# Antibody mutations against acetolactate synthase small subunit

The target is bacterial acetolactate synthase small subunit: MNQYQLSVNAHYRPEILERILRVVRHRGFRVNAMTMGQPAEADAISIEMTVSSLRSVELLSVQLTKLMDVTSVQVK

The starting antibody Fv, numbered sequentially along each chain: VH: QITLKESGPTLVKPTQTLTLTCTVSGFSLTRWGVHWIRQPPGKALEWLGVIYNKGQKYYNAAFMSRLTITKDNSKNQVVLTMNNMDPVDTATYYCARRGSGTTALGYWGQGTLVTVSS VL: DIQMTQSPSSLSASVGDRVTITCKASQDIDKVLAWYQQKPGKAPKLLIYDATNLETGVPDRFSGSGYGTDFTFTISSLQPEDIATYFCQQSLLNPYTFGQGTKLEIK

Computed backbone of the complex, before any changes:
């Protein structure tokens, strides 16, 4: 079981956090910690999360960037 | 008032490179991404790609080998470059911006027809 | 890629009729479906986003419903100015994908 740090940037919509977390869960990742930032612009959101899985985090990153609200994903 | 307008050549020969410019007004490219979409005559719309506010680019895999999207924030311009044009690439090309609060495309340019023939 | 299948491909109706168009996604897209109107020689116009929400300035005779894979677009009382092609689009995932369209004509 490996642990990873993800930085996710997205346009804000009320449902975006739920959608991001649903992708993480459906790809077989456990969320161990998460913080959400509120940038000065109200239409943006930044999410830092610690996740763990036996699966590839690069595949999770690709799936997250397929969401059209998500503008970038970085594995730290 | 939010506007987008496509400009560039309307006739391109096979194998040539297409360059189209989308000039935007009423919003900042530092806050909003711009999408490119095309519509072959009588056919469905095809999404080509997007350039987001911080320069992140994502392309439709079907086109990504020939497609480049760039922008100049200070000129309010987004540029589409598509290499190795073929007659099947004949289409009306649009630039568009998403609506506020949705991923749907709420603002469209008028479109420009690009014909690819000898 | 998510395939969007519309039916019917064309439709002829009289002024005042209720018109229904359907759209089916090849996989679950939640509510993230848009409907557009396109008149000949013009850019598409967004009518409905997130399956049910009317875009600002769109008459309330237009409505949408559905969730998951099956979506419906309705014009409650057809007007002469509603002659156009209508198409759905999923806007959840890269790449955006569009239905083939339904050409609506007045009898």
């Amino acid at each position: 079981m490996n642990q990873y740090q993800l930085s996710v940037n997205a346009h804000y919509r009320p449902e975006i956090l739920e959608r991001i977390l649903r992708v993480v869960r459906h790809r077989g990742f456990r969320v161990n910690a998460m913080t959400m930032g509120q940038p000065a612009e109200a239409d943006a959101i930044s999410i830092e999360m610690t996740v763990s899985s036996l699966r590839s985090v690069e595949l999770l990153s690709v799936q997250l960037t397929k969401l059209m609200d998500v503008t970038s994903v970085q594995v730290k | 008032q939010i506007t987008l307008k496509e400009s560039g050549p309307t006739l391109v020969k096979p194998t040539q490179t297409l360059t189209l410019t989308c000039t935007v007004s009423g919003f900042s490219l530092t806050r909003w991404g711009v999408h490119w979409i095309r519509q072959p005559p009588g056919k469905a719309l095809e999404w080509l790609g997007v350039i987001y506010n911080k320069g992140q680019k994502y392309y439709n895999a079907a086109f990504m080998s020939r497609l480049t999207i760039t922008k100049d924030n200070s000129k309010n311009q987004v540029v589409l470059t598509m290499n190795n044009m073929d007659p099947v690439d004949t289409a009306t090309y649009y630039c568009a911006r998403r609506g506020s609060g949705t991923t749907a495309l709420g603002y469209w340019g008028q479109g420009t027809l690009v014909t690819v023939s000898s | 890629d998510i395939q969007m299948t519309q039916s019917p491909s064309s439709l002829s109706a009289s002024v005042g009729d209720r018109v229904t168009i359907t759209c089916k996604a090849s996989q679950d897209i939640d509510k993230v479906l848009a409907w557009y109107q396109q008149k000949p020689g013009k850019a598409p116009k967004l009518l409905i986003y997130d399956a049910t929400n009317l875009e600002t300035g769109v008459p309330d005779r237009f409505s949408g419903s559905g969730y998951g894979t099956d979506f419906t677009f309705t014009i409650s009382s057809l007007q002469p100015e509603d002659i156009a092609t209508y198409f759905c689009q999923q806007s959840l995932l890269n790449p955006y994908t569009f239905g083939q369209g339904t050409k609506l004509e007045i009898k």

All structures and binding outcomes here are computed predictions, not laboratory measurements.

## Around the target's Arg19 and Met68

Heavy-chain H35V and light-chain D30Q/S91Y come first. His35 and Ser91 graze target Met68, and Asp30 forms a salt bridge with target Arg19. Is this design a stronger or weaker binder than the start?

Prediction: Much weaker. No reliable pose emerges. Losing the charge pair or crowding Met68 with a tyrosine could be responsible.

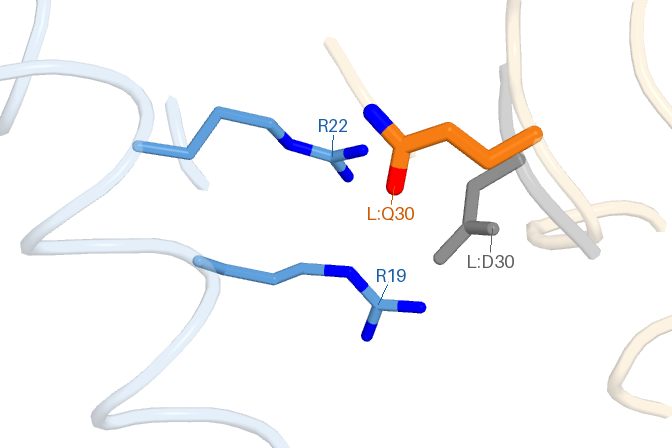
Light-chain D30Q is overlaid on the earlier pose, with the old side chain gray, the new one orange and target Arg19 and Arg22 blue. Dashes in these pictures mark polar contacts in a single prediction; the text goes by what most predictions agree on, which may be fewer bonds.

Light-chain Asn94 rests against target Lys66, and their backbones share a hydrogen bond. Does the N94A design hold onto the target as well as before?

Prediction: No, far less well. The model cannot place it confidently, and the contacts do not explain why, since alanine can make the same backbone bond.

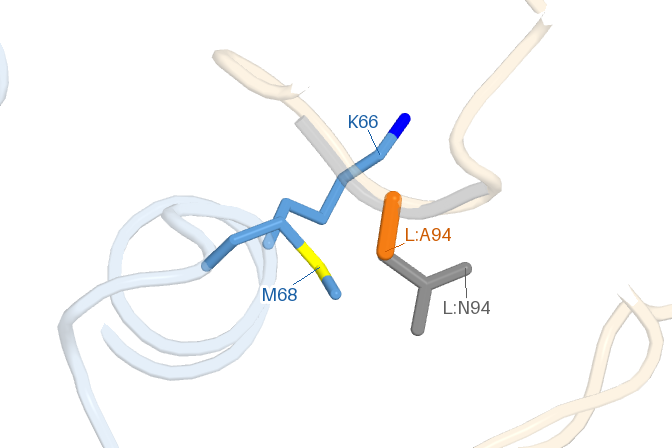
Light-chain N94A is overlaid on the earlier pose beside target Lys66 and Met68.

Heavy-chain Tyr58 touches target Thr65 and hydrogen-bonds to the Thr71 backbone, while the heavy-chain Gly101 backbone bonds to target Arg13. With Y58N/G101A as the only difference, would binding remain the same?

Prediction: No, it would fall sharply. The pose is uncertain, but asparagine may be too short to replace tyrosine's contacts.

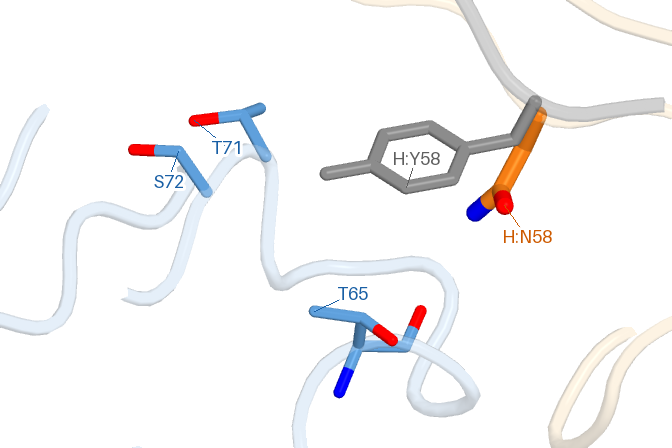
Heavy-chain Y58N is overlaid on the earlier pose beside target Thr65, Thr71 and Ser72.

Heavy-chain Y52M/T102E joins light-chain L93S. Tyr52 bonds to the target's Met68 backbone and touches Thr71, Thr102 grazes target Arg13, and Leu93 lies against target Lys66 and Leu67. Is this binder stronger or weaker?

Prediction: Much weaker, with no dependable pose. Removing the tyrosine hydroxyl and leucine's nonpolar surface may loosen the grip on this loop.

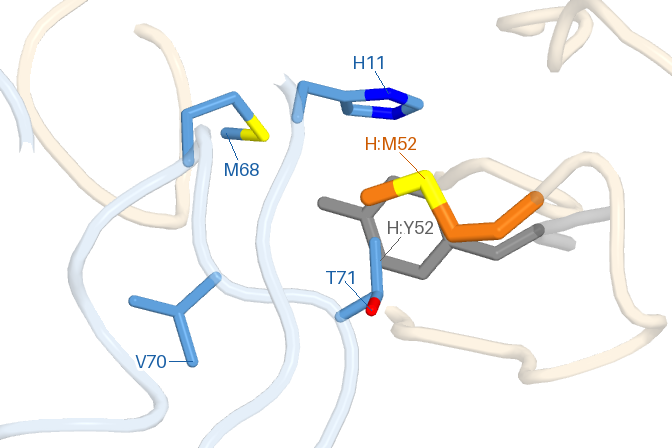
Heavy-chain Y52M appears with target His11, Met68, Val70 and Thr71.

Heavy-chain T103E accompanies light-chain L93I/N94G. Thr103 sits against target Met68 and Asp69, and both light-chain residues touch target Lys66. Does this design hold on as well?

Prediction: No, far less well. Its placement is unresolved, though glutamate could plausibly repel Asp69.

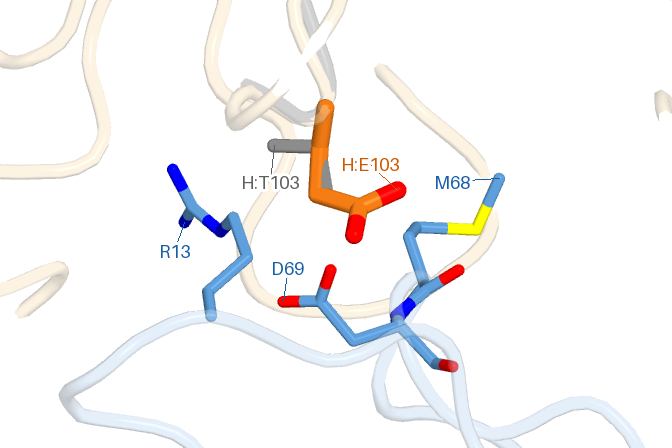
Heavy-chain T103E is overlaid on the earlier pose beside target Arg13, Met68 and Asp69.

Light-chain Asp30 pairs with target Arg19, and light-chain Tyr96 rests on target Met68. With D30E/Y96M, would binding remain the same?

Prediction: No, it would increase. Glu30 bridges to both Arg19 and Arg22 on the target's helix, probably through its longer reach, and Met96 keeps the Met68 contact. Either could supply the gain, and both carry forward.

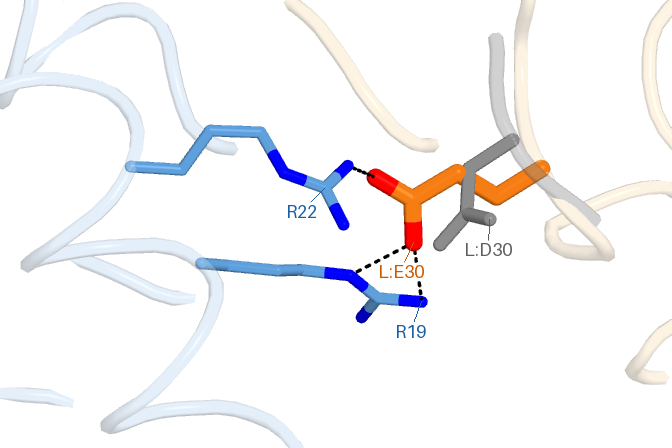
Light-chain D30E appears with target Arg19 and Arg22.

## The target's loops

Heavy-chain Asn53 has no steady target contact. Is the N53K design stronger or weaker than the best design so far?

Prediction: Much weaker. Lys53 gains a salt bridge to target Glu41, but heavy-chain Tyr58 leaves target Thr71, and heavy-chain Arg98, now paired with target Asp69, nears the like-charged Arg13. The rearrangement may cost more than the new bridges return.

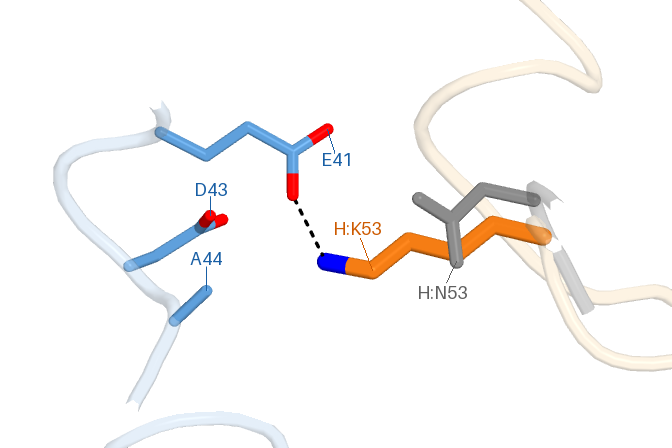
Heavy-chain N53K appears with target Glu41, Asp43 and Ala44.

Heavy-chain T103F joins light-chain E30D/M96W. Thr103 and Met96 both touch target Met68, while Glu30 pairs with target Arg19 and Arg22. Does this design hold on as well?

Prediction: No, far less well. No trustworthy pose results. Two large rings may crowd Met68, and the shorter acid may miss Arg22.

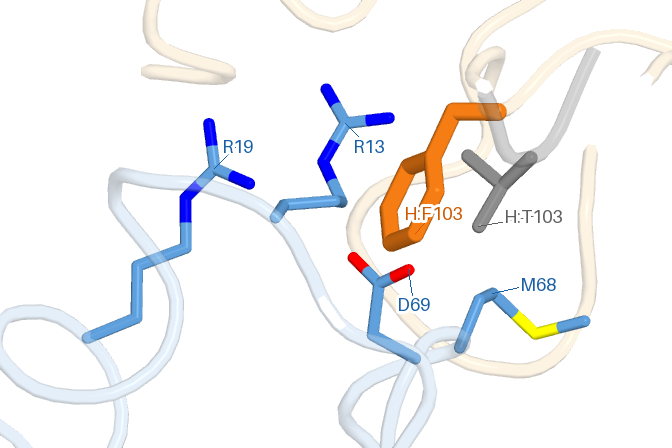
Heavy-chain T103F is overlaid on the earlier pose beside target Arg13, Arg19, Met68 and Asp69.

Heavy-chain Gly101 bonds through its backbone to target Arg13, and light-chain Lys31 brushes target Arg13 and Glu15. With G101S/K31R, would binding remain the same?

Prediction: No, it would decrease. Ser101 keeps the bond, Arg31 finds no steady partner, and heavy-chain Arg98 trades a hydrogen bond to target His11 for a salt bridge to Asp69. These mixed changes leave the cause unclear.

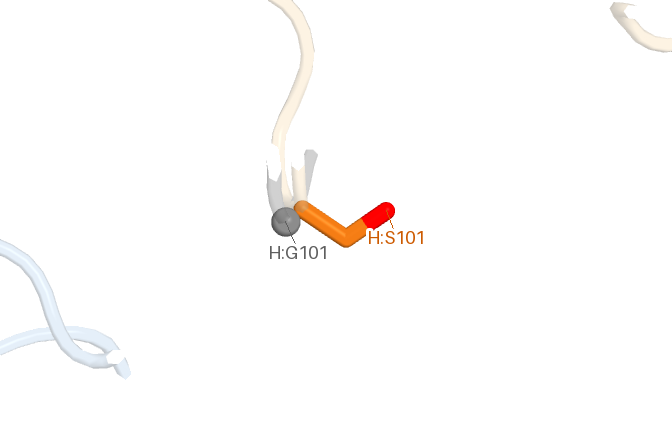
Heavy-chain G101S appears with no target residue near enough to draw.

In the best design so far, light-chain Asn94 still touches target Lys66 and bonds to its backbone. Does N94A make this binder stronger or weaker?

Prediction: Stronger, and it carries forward. Ala94 keeps both interactions. Heavy-chain Trp32, Lys54 and Gln56 gain contacts with target His11, Asn9 and Val73 respectively, while heavy-chain Tyr52 and Tyr58 lose their hydrogen bonds. The same mutation fares badly in the starting design, so its effect depends on light-chain D30E/Y96M, which perhaps lets the antibody settle differently.

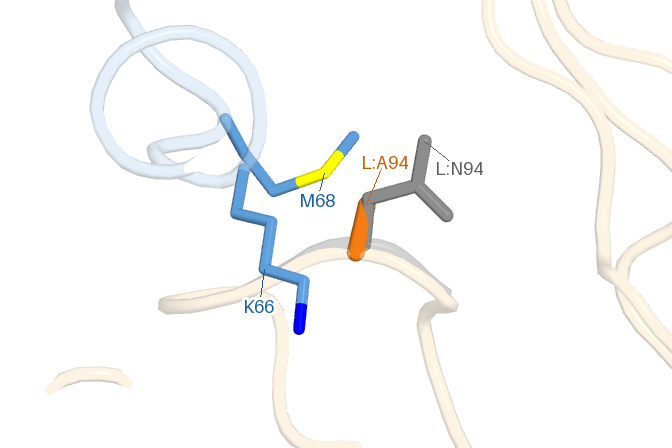
Light-chain N94A appears with target Lys66 and Met68.

## CDR-H2 and the strand at target Thr71

Heavy-chain Tyr52 now rests on target Thr71, and heavy-chain Tyr58 on target Thr65 and Lys66. Does the Y52A/Y58K design hold on as well?

Prediction: No, less well. Ala52 still touches Thr71, and Lys58 bonds to the target backbone at Thr65, Leu67 and Val70. However, the contacts just gained with His11, Asn9 and Val73 disappear, suggesting that one or both rings help position the heavy chain.

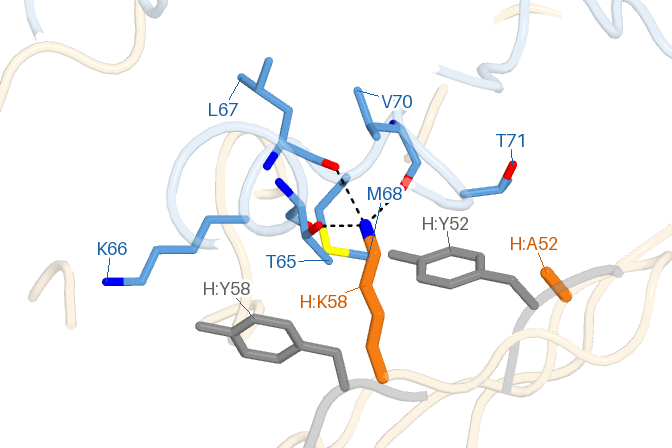
Heavy-chain Y52A/Y58K appears with target Thr65, Lys66, Leu67, Met68, Val70 and Thr71.

Heavy-chain N53Y accompanies light-chain K31Q/L93H. Asn53 grazes target Thr71, Lys31 now pairs with target Glu15, and Leu93 touches target Lys66 and Leu67. Would binding remain the same?

Prediction: No, it would decrease. Tyr53 engages target His11 and Thr71, Gln31 hydrogen-bonds to target Glu15 and Arg19, and His93 retains only Leu67. The lost salt bridge and packing may outweigh the additions.

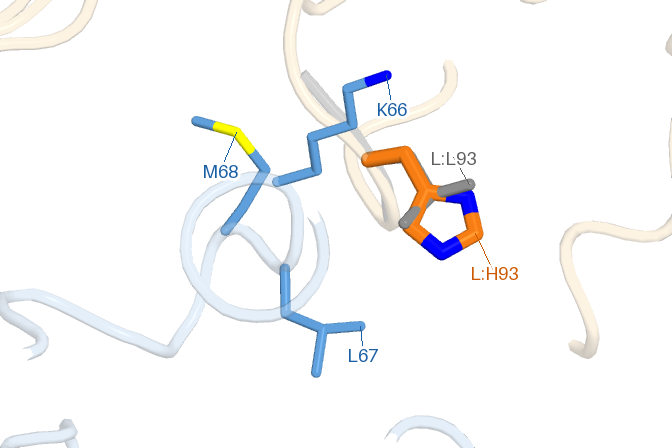
Light-chain L93H appears with target Lys66, Leu67 and Met68.

Heavy-chain Y52G/Q56R joins light-chain K31D. Tyr52 and Gln56 line the target strand from Thr71 to Val73, and Lys31 pairs with target Glu15. Is this binder stronger or weaker?

Prediction: Much weaker. Gly52 loses contact, Arg56 turns to target Thr65, and Asp31 pairs with target Arg19 instead. Releasing the strand probably contributes.

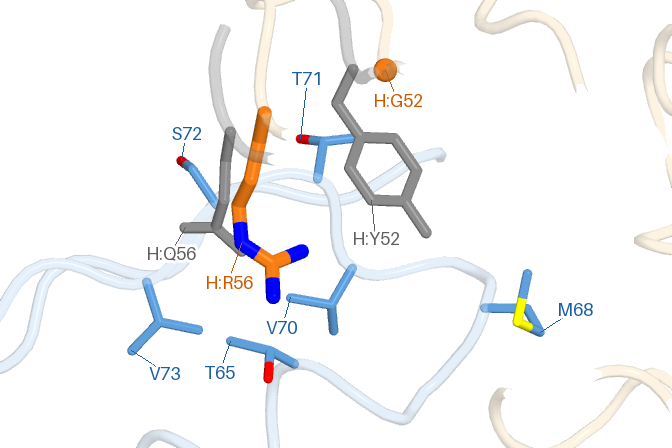
Heavy-chain Y52G/Q56R appears with target Thr65, Met68, Val70, Thr71, Ser72 and Val73.

## The charged patches and neighboring strands

Light-chain Val32 only brushes target Arg13 and Arg19. Does the V32G design hold on as well?

Prediction: No, less well. Gly32 makes no lasting contact, and may leave a gap or loosen its loop.

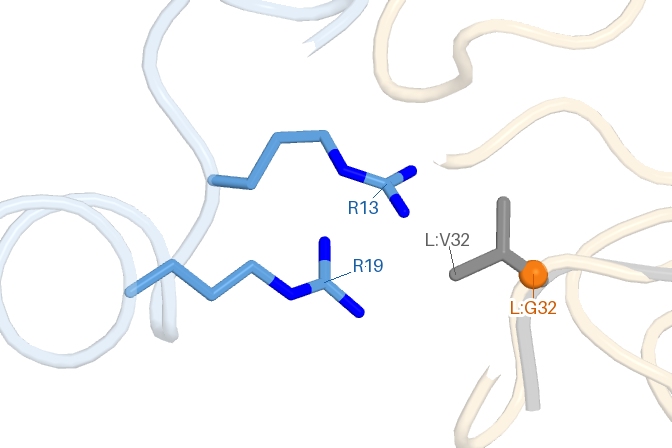
Light-chain V32G appears with target Arg13 and Arg19.

Heavy-chain R31N/G101N accompanies light-chain V32D. Arg31 pairs with target Glu41 and touches Ala42, Gly101 bonds to target Arg13, and Val32 skims target Arg13 and Arg19. Would binding remain the same?

Prediction: No, it would increase, and all three carry forward. Asn31 hydrogen-bonds to Glu41, while Asn101 only grazes target Arg13 and Asp43. Asp32 forms salt bridges with both arginines, despite lying near target Glu15 and Asp69. Those bridges plausibly drive the gain, though no design isolates them.

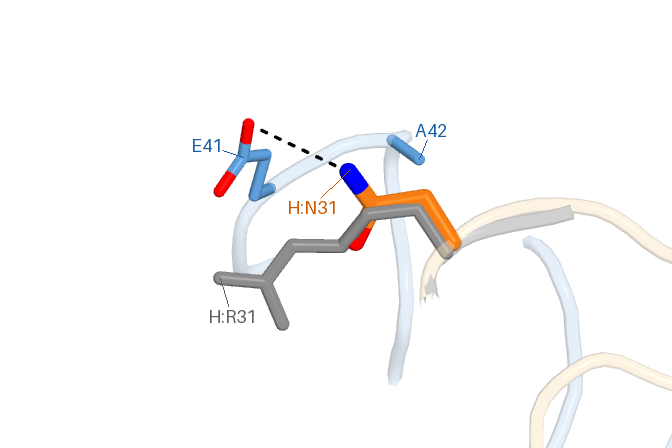
Heavy-chain R31N appears with target Glu41 and Ala42.

Heavy-chain Asn31 now bonds to target Glu41, and light-chain Asp32 bridges target Arg13 and Arg19. Is the N31K/D32W design stronger or weaker?

Prediction: Much weaker. Lys31 pairs with Glu41, but Trp32 merely lies against target Glu15 and Arg19, probably a poor substitute for an acid between arginines.

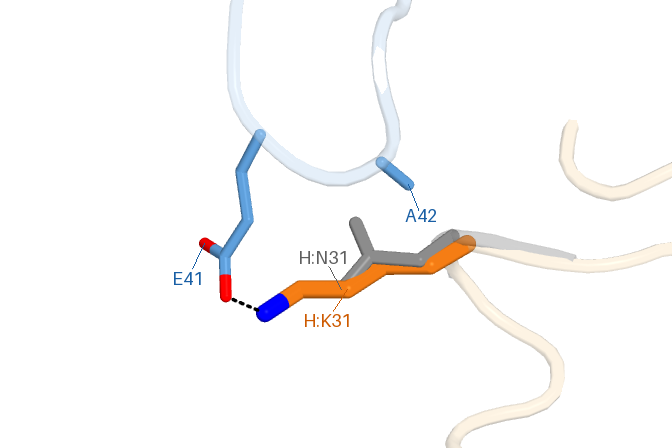
Heavy-chain N31K appears with target Glu41 and Ala42.

Heavy-chain Gln56 touches target Ser72 and bonds to the Val73 backbone. Does the Q56N design hold on as well?

Prediction: Yes, about as well. The shorter Asn56 keeps only the Ser72 contact, suggesting that the hydrogen bond adds little. The best design so far retains Gln56.

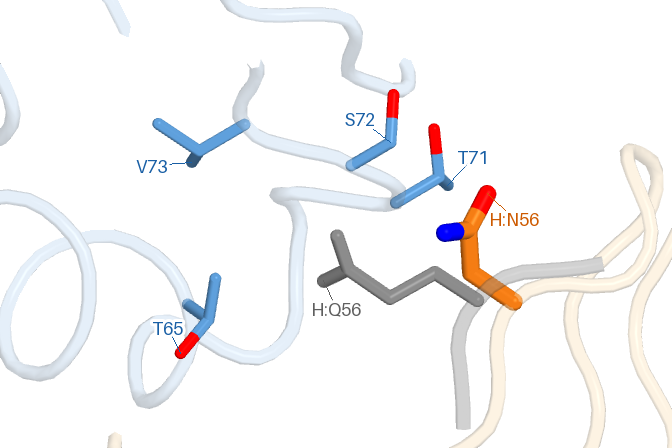
Heavy-chain Q56N appears with target Thr65, Thr71, Ser72 and Val73.

Heavy-chain Asn31, Tyr52 and Lys54 contact target Glu41, Thr71 and Asn9 respectively. With N31R/Y52G/K54G, would binding remain the same?

Prediction: No, it would fall sharply. Arg31 pairs with target Asp43, but neither glycine holds the target. Lost packing and a floppier CDR-H2 are likely causes.

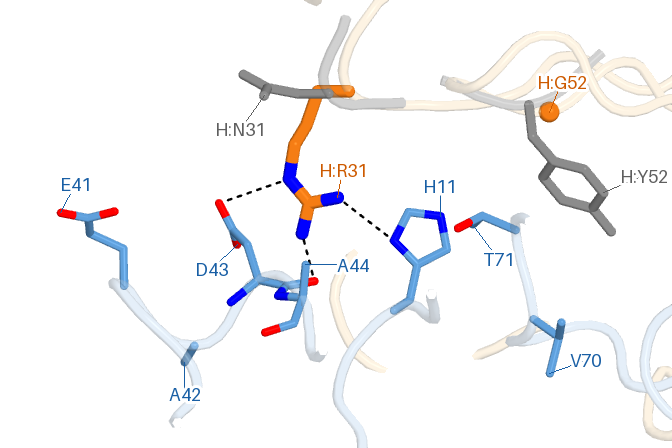
Heavy-chain N31R/Y52G appears with target His11, Glu41, Ala42, Asp43, Ala44, Val70 and Thr71.

## The whole interface

The best design overall combines heavy-chain R31N/G101N with light-chain D30E/V32D/N94A/Y96M. Its interface is confidently modelled, and its predicted binding is far better than the start's.

Its sequence: VH: QITLKESGPTLVKPTQTLTLTCTVSGFSLTNWGVHWIRQPPGKALEWLGVIYNKGQKYYNAAFMSRLTITKDNSKNQVVLTMNNMDPVDTATYYCARRGSNTTALGYWGQGTLVTVSS VL: DIQMTQSPSSLSASVGDRVTITCKASQDIEKDLAWYQQKPGKAPKLLIYDATNLETGVPDRFSGSGYGTDFTFTISSLQPEDIATYFCQQSLLAPMTFGQGTKLEIK

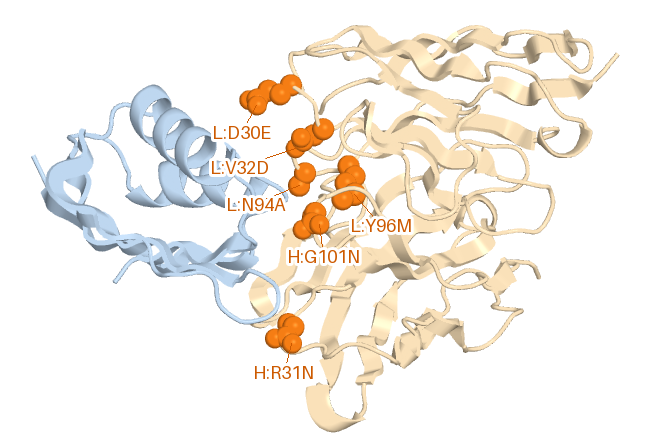
The final complex shows the target in pale blue, the binder in pale orange and the side chains that differ from the start as orange spheres.

The predictions favor acids facing the target's Arg13, Arg19 and Arg22, supplied by light-chain Glu30, Asp32 and Asp50, with light-chain Lys31 opposite target Glu15. Along the target's Lys66 to Asp69, they favor uncharged, nonaromatic side chains: heavy-chain Thr103 and light-chain Leu92, Leu93, Ala94 and Met96. Leu92 and Ala94 also supply backbone hydrogen bonds, though the alanine helps only once D30E/Y96M is present.

Elsewhere on the heavy chain, they favor aromatic Trp32, Tyr52 and Tyr58 against target His11, Thr71 and Thr65 respectively, a polar Asn31 beside target Glu41, positive Arg98 beside target Asp69, and either amide at position 56.

The clearest things to avoid are lysine at heavy-chain 53 and glycine at light-chain 32, each predicted to weaken binding on its own. Combined mutations also argue, less directly, against removing the CDR-H2 tyrosines, adding bulk or negative charge around target Met68, and replacing light-chain Asp32 with a large ring.